The target was a Tat pathway signal sequence domain protein: MNRRLSATLATAVLAGSLTAISTPAQAAPVPGCVDAGKVFRTISAKSTKWVPTNIHSDWARPGVNITYAKNKTGSWTLTNTIGAKAELNAVLAKASASYDVALAKTWSKSDTWRYSAKVERKAGKTKGRLMMFHEAKRFAVKKTLVYNKSGRCAVKTVYKKTLTAPVKRNVNVWGIQYS

The starting design was a 69-residue minibinder: QFDQKDFEKMLKKAMKKLEKRGLSLDSKEMKKELEKAAFDYFKSNGLAASKEDIGILVKRFLEEEKEKQ

This is the structural model for those sequences.
């Protein structure tokens, strides 16, 4: 039965059934979440804070006039409530799209400060000093993650955190800090 | 001790008076008058800032008020 040997080859070739069988037996992949792993960071609850710096006079008693006339280096670095440095940097990149904020603010020796004020008498306070306050932005960040939950897209909150970050521009207000 | 909300209330009151006099939010005179008011506010509250920083604070206030209108 030459035909059977040839039919075996022809059947293999005619797996035209192969053609019918090889029609898209590429089953579509079982549906999953194509967006799984996408991360979103949402910035909200914006407010301004005025934060004391390390640029200040010595302490003085009530009734004393303080004059501050010095060049002084200084810095302020935000407190990292996020934890991971790479994550903090991602948050600051997002926040910088709307605010002019950074990880830190520095003041050089070329910055000259010339201010004076009188320490007033205040109930419960025994001393005061002239203090430079720097502008900061307080904001909330919410991180969300899209993930595959049993073949469907789901969203979860990874964290919600608050940051207070210095602004890059040099906006400062001087006043008396009391203790 | 800088109470920015109270400062902005002061600026808003001054702005409203100047608007009644016919000054627009875009005018240079509006900005100059608000800078004078800001300086007086700082002095009265034992605060100080540079002329440049007062200018920035007033400019931002005016930009925010224009967006409300």

The site lay mostly on strands, where the target offered nonpolar side chains (W50, Y115, F133, V171, V173), backbone groups open to hydrogen bonding, and a patch of mixed charge (E135, K137 and the loop residue R169). Every structure and binding outcome here was computed, not measured. Each trial mutated the working design, the best one so far, and residues below belong to the binder unless assigned to the target.

## Trial 1: A48→N + R60→Q

Loop residue A48 rested against target Y115 and shared a backbone hydrogen bond with target W174. In helix 3, R60 formed a salt bridge with target E135, near the target's positive K137 and R169. For this variant, we'd expect binding to be much weaker than the starting design's. N48 kept alanine's contacts, while Q60 traded the bridge for a hydrogen bond to target R169. Either that trade or a polar group beside the tyrosine may have been costly.

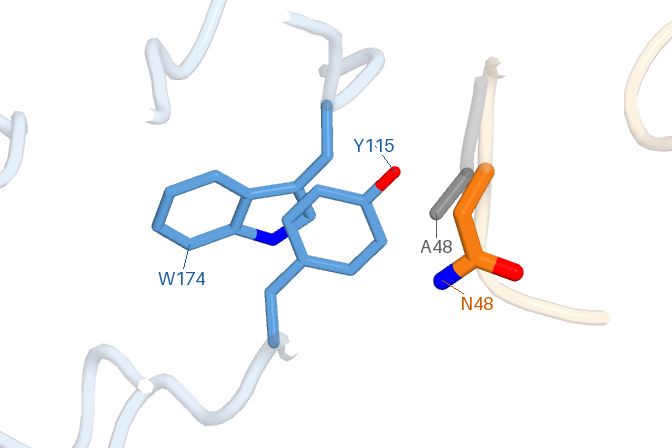
A48→N beside target Y115 and W174, with the old side chain gray, the new one orange and target residues blue. These views use one predicted model apiece and draw its polar contacts as dashes; the discussion ignores those that don't recur across predictions.

## Trial 2: I56→S + R60→E

I56 touched target V171, one helical turn from R60 and its bridge to target E135. The thing to know about this pair is that it weakened the predicted interaction. S56 made a backbone hydrogen bond to target R169, and E60 bridged to target K137 and R169 while sitting near target E135. Losing the nonpolar contact may have outweighed the new charge pairs.

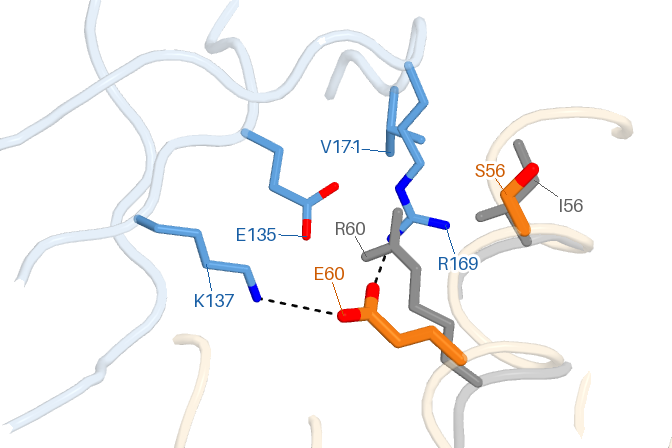
I56→S + R60→E with target E135, K137, R169 and V171.

## Trial 3: L47→F + L57→M

Loop residue L47 lay against target V173, and L57 in helix 3 against target W50 and V171. In this variant, the modelled interaction was preserved, and the working design stayed unchanged. Both replacements kept those contacts, and F47 also reached target G175, suggesting some tolerance for other nonpolar shapes.

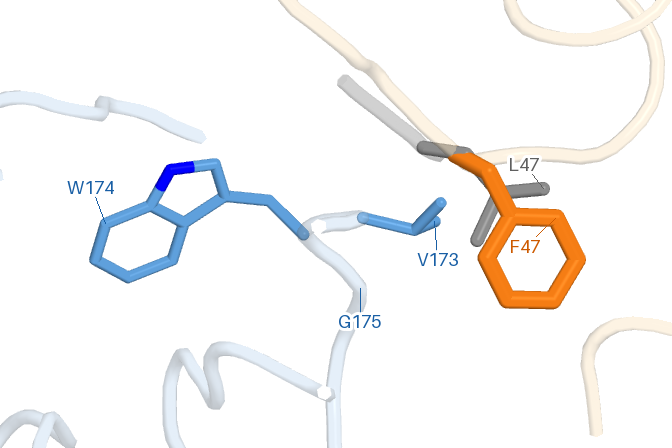
L47→F with target V173, W174 and G175.

## Trial 4: G46→E + L47→G

G46 only grazed target W174, G175 and I176, while its neighbor L47 covered target V173. These mutations left a much weaker predicted binder. E46 made several contacts, including a salt bridge to target K122 and a hydrogen bond to target Y178, but G47 lost leucine's packing. Moving a flexible glycine along the loop may also have upset its shape.

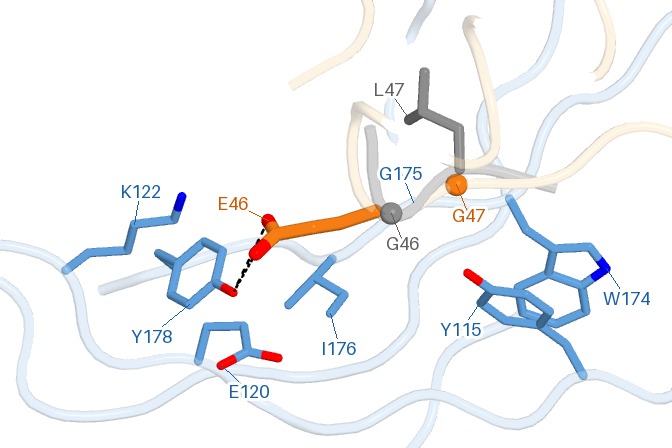
G46→E + L47→G with target Y115, E120, K122, I176 and Y178.

## Trial 5: L47→Y + A49→E

L47 leaned on target V173, whereas A49 hardly met target N172. Looking at this pair, the computed binding verdict was strongly unfavorable. The binder could not be placed reliably, so no contacts were available to explain why.

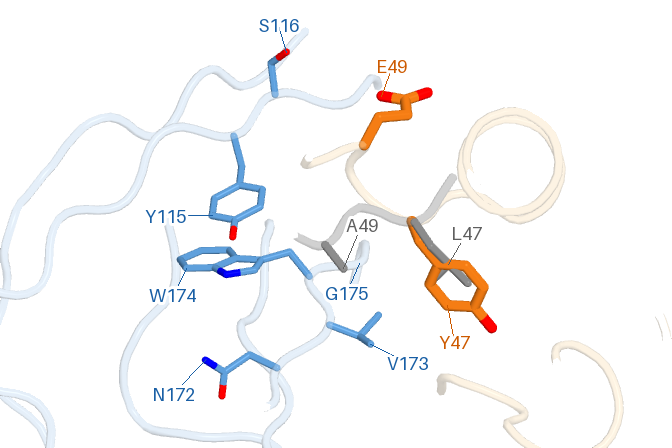
L47→Y + A49→E with target Y115, N172, V173 and W174.

## Trial 6: D53→N + I56→V

Both helix 3 residues touched target V171, and D53 also hydrogen-bonded to the backbone of target N172. We'd expect this variant to bind more weakly than the working design. N53 kept aspartate's contacts, but V56 met target R169 instead of V171. As in trial 2, shortening residue 56 plausibly removed useful packing.

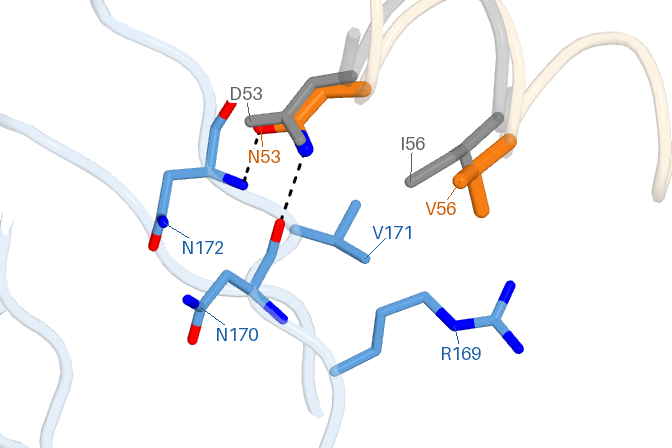
D53→N + I56→V with target R169, N170, V171 and N172.

## Trial 7: L47→M + A48→E

L47 contacted target V173, and A48 contacted target Y115 and W174. The point to note is that these mutations weakened the modelled interaction. The new residues kept the same partners, so the contacts did not explain the loss.

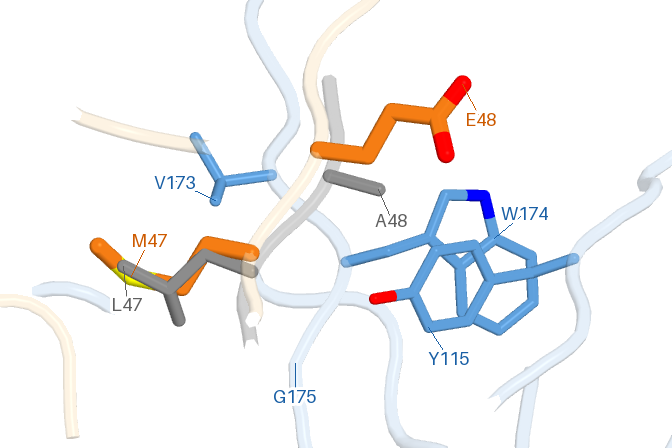
L47→M + A48→E with target Y115, V173, W174 and G175.

## Trial 8: F42→V + D53→H

F42 reached from helix 2 to target V173, while D53 engaged target V171 and N172. In this variant, the predicted interaction was greatly weakened. H53 added contacts with target N170, but V42 had no lasting hold on the target. Valine was probably too short to replace the aromatic ring, although the bulkier histidine could also have hurt.

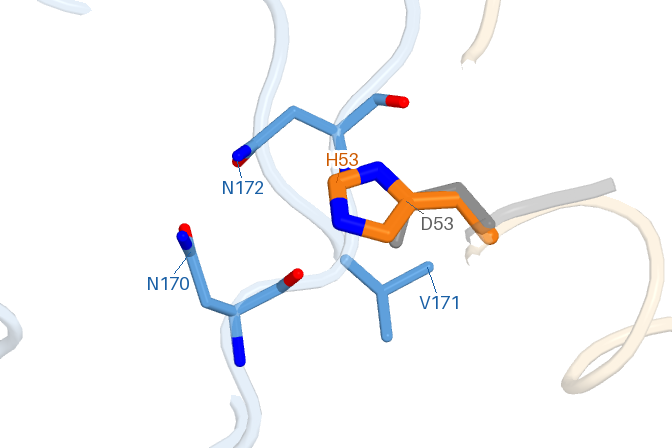
D53→H with target N170, V171 and N172.

## Trial 9: D53→S + L57→M

D53 bonded to the backbone of target N172, L57 touched target W50, and both lay against target V171. These mutations left a stronger predicted binder, which became the working design. S53 hydrogen-bonded to the backbones of both target N170 and N172. Both new residues stayed against target V171, and I56 gained contact with target R169.

A small, neutral hydroxyl may suit this backbone better than a carboxylate, which is costly to strip of water. L57→M had appeared in the neutral trial 3, hinting that serine mattered more, but neither was tested alone.

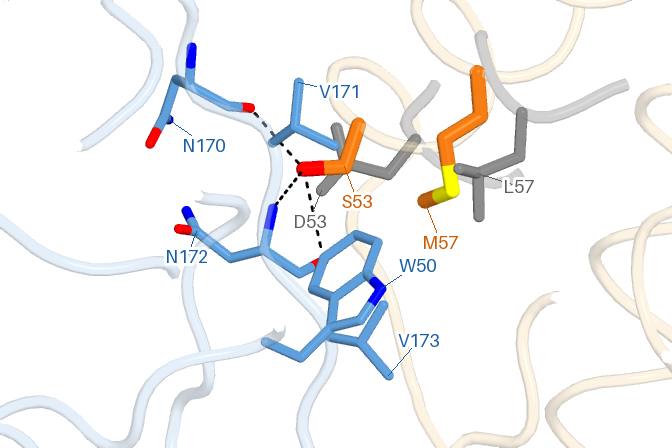
D53→S + L57→M with target W50, N170, V171, N172 and V173.

## Trial 10: F42→H + S50→A

F42 sat against target V173, while loop residue S50 had no consistent partner. For this pair, the computed binding verdict was strongly unfavorable. H42 made no stable contact, A50 only brushed the target, and the binder shifted. As in trial 8, losing phenylalanine's nonpolar ring was a likely cause.

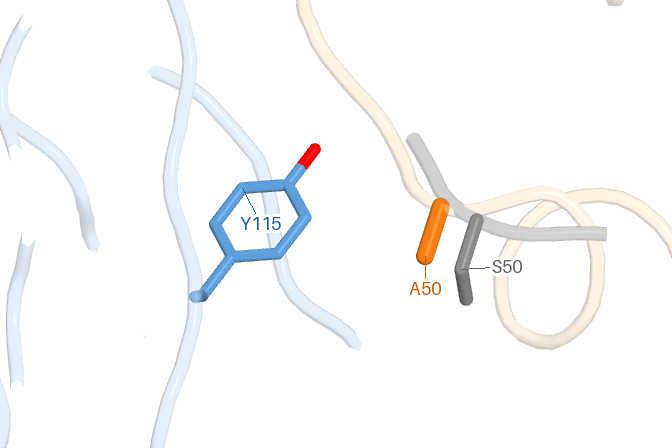
S50→A near target Y115, with the old binder overlaid on the new pose.

## Trial 11: F2→L + R60→E

Near the binder's N terminus, F2 touched target W50 and V173. R60 paired with target E135 but lay close to target K137. We'd expect binding to be stronger for this variant, and both mutations joined the working design. L2 settled against target W50 and F133, and Q4, F7 and F42 all gained packing with that tryptophan, though Q4 lost its hydrogen bond. E60 bridged to target K137 while remaining near target E135.

The smaller leucine may have let its neighbors close around the tryptophan. R60→E had also been in the losing pair of trial 2, a reminder that a pair's result does not judge each member.

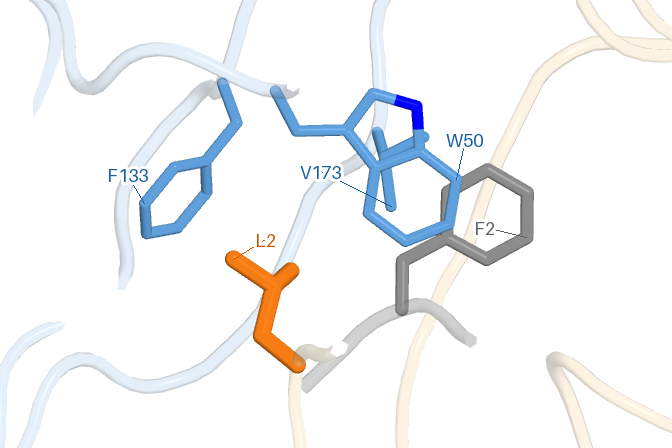
F2→L with target W50, F133 and V173.

## Trial 12: F42→H + S50→K

F42 now touched both target W50 and V173, while S50 skimmed target Y115. What matters about this pair is that it weakened the predicted interaction. H42 held only target V173, K50 scarcely reached the target, and Q4 and F7 lost their packing with target W50. A more polar ring seemingly loosened the cluster around the tryptophan.

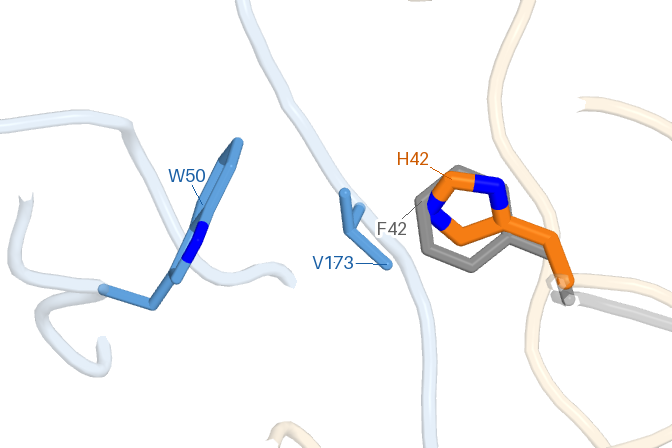
F42→H with target W50 and V173.

## Trial 13: L47→E + A48→L

L47 covered target V173, and A48 met target Y115 and the backbone of target W174. In this variant, the modelled interaction was weakened. L48 kept the backbone bond and added packing with target W174, but E47 made only glancing contacts. A charged side chain was probably a poor substitute for leucine beside a valine.

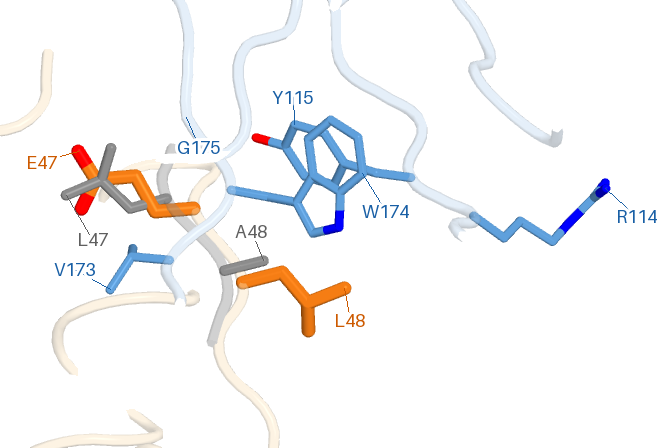
L47→E + A48→L with target Y115, V173, W174 and G175.

## Trial 14: Q4→W + E60→K

Q4 in helix 1 lay against target T48 and W50, and E60 bridged to target K137. These mutations left a weaker predicted binder. W4 found no new partners, K60 paired with target E135 but sat near target K137, and M57 lost a contact with target V173. Either the added bulk or the reversed charge could have been responsible.

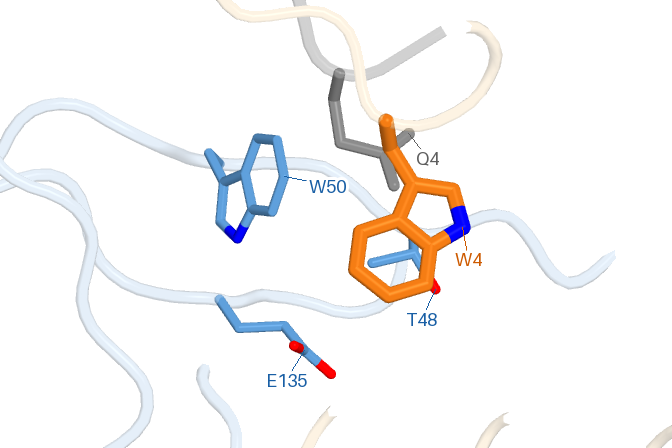
Q4→W with target T48, W50 and E135.

## Trial 15: L2→F + F7→L

L2 touched target W50 and F133, and F7 in helix 1 shared the tryptophan. Looking at these mutations, the computed binding verdict was unfavorable. F2 returned to target W50 and V173, L7 lost steady contact, and Q4 and F42 stopped packing against the tryptophan. This undid the gains in packing from trial 11, supporting the idea that they mattered.

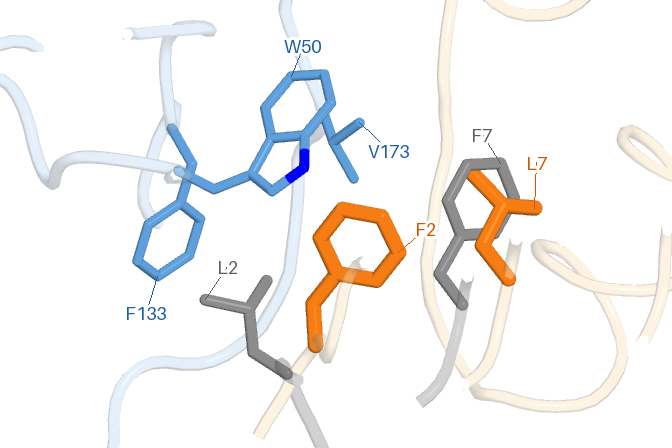
L2→F + F7→L with target W50, F133 and V173.

## Trial 16: D3→G + E60→D

D3 only brushed target W50, while E60 paired with target K137. For this variant, we'd expect weaker binding than the working design's. G3 remained peripheral, the shorter D60 bridged to target R169 instead, and M57 lost target V173. Reach may matter as well as charge at position 60, though glycine could also have loosened the N terminus.

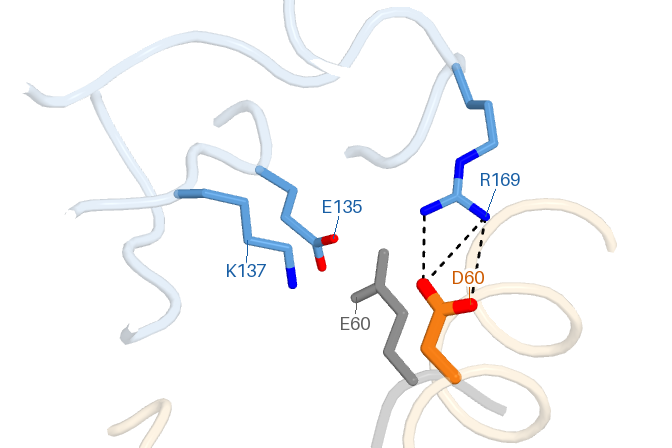
E60→D with target E135, K137 and R169.

## Trial 17: Q1→E + K5→M

Q1 made marginal contact with target K122, and K5 had no regular partner. The thing to know here is that the mutations greatly weakened the predicted interaction. E1 touched target K49 and bridged to target R138, while M5 stayed unengaged. These contacts did not account for so large a loss.

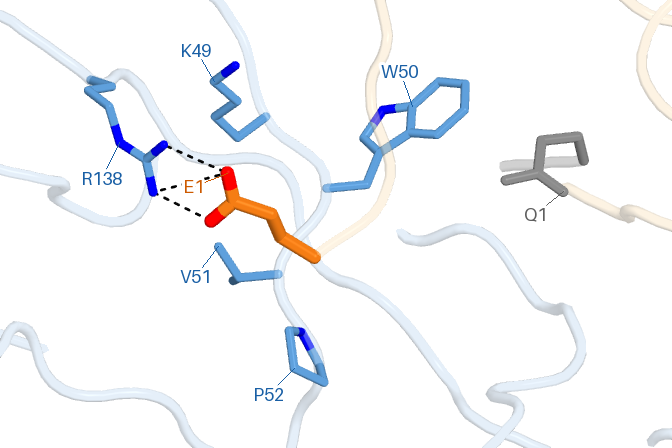
Q1→E near target K49, W50 and R138, with the old binder overlaid on the new pose.

## Trial 18: L2→N + F7→M

L2 and F7 both rested on target W50, with L2 also reaching target F133. In this variant, the modelled interaction was greatly weakened. M7 still met the tryptophan, but N2 hardly did, the binder shifted, and S53 lost its bond to target N170. Polar asparagine probably could not anchor this aromatic patch as leucine had.

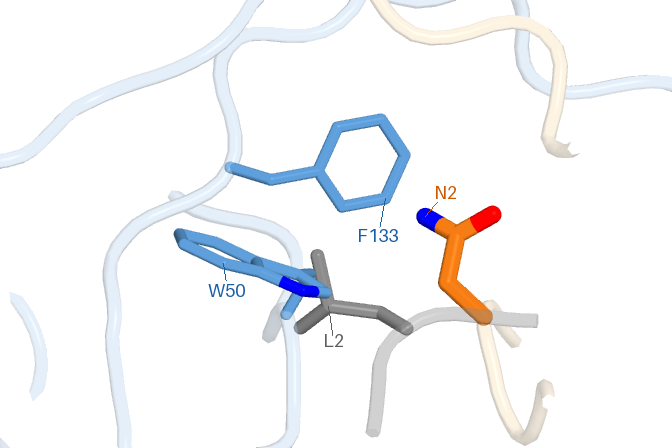
L2→N near target W50 and F133, with the old binder overlaid on the new pose.

## The final design

The best design came from trial 11 and carried F2→L + D53→S + L57→M + R60→E: QLDQKDFEKMLKKAMKKLEKRGLSLDSKEMKKELEKAAFDYFKSNGLAASKESIGIMVKEFLEEEKEKQ

It was predicted to bind far more strongly than the starting design, with a confidently modelled interface.

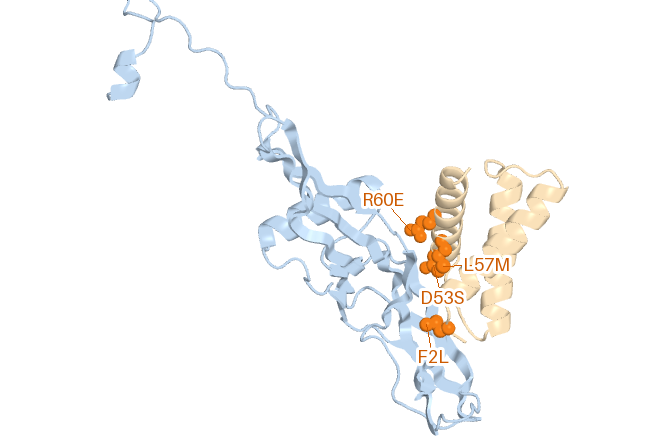
The final complex, with the target pale blue, the binder pale orange and side chains that differ from the start as orange spheres.

## What this target wants

The predictions favored nonpolar cover for target W50, F133, V171 and V173. That meant leucine at binder position 2 and phenylalanines at 7 and 42 around the tryptophan, with Q4 alongside, and sizeable nonpolar residues at 47, 56 and 57 over the valines. They also favored small residues against the target's backbone: alanine at 48, bonded to target W174, and serine at 53, bonded to target N170 and N172. In the best model, glutamates at 60 and 64 paired with target K137 and K46, though neither's contribution was isolated.

The predictions disfavored variants that replaced F42 with valine or histidine, shortened I56, enlarged A48, made position 2 polar, or put glycine, glutamate or tyrosine at 47. Because mutations came in pairs, these preferences remain inferences. Still, new polar contacts repeatedly failed to make up for lost nonpolar packing in the models.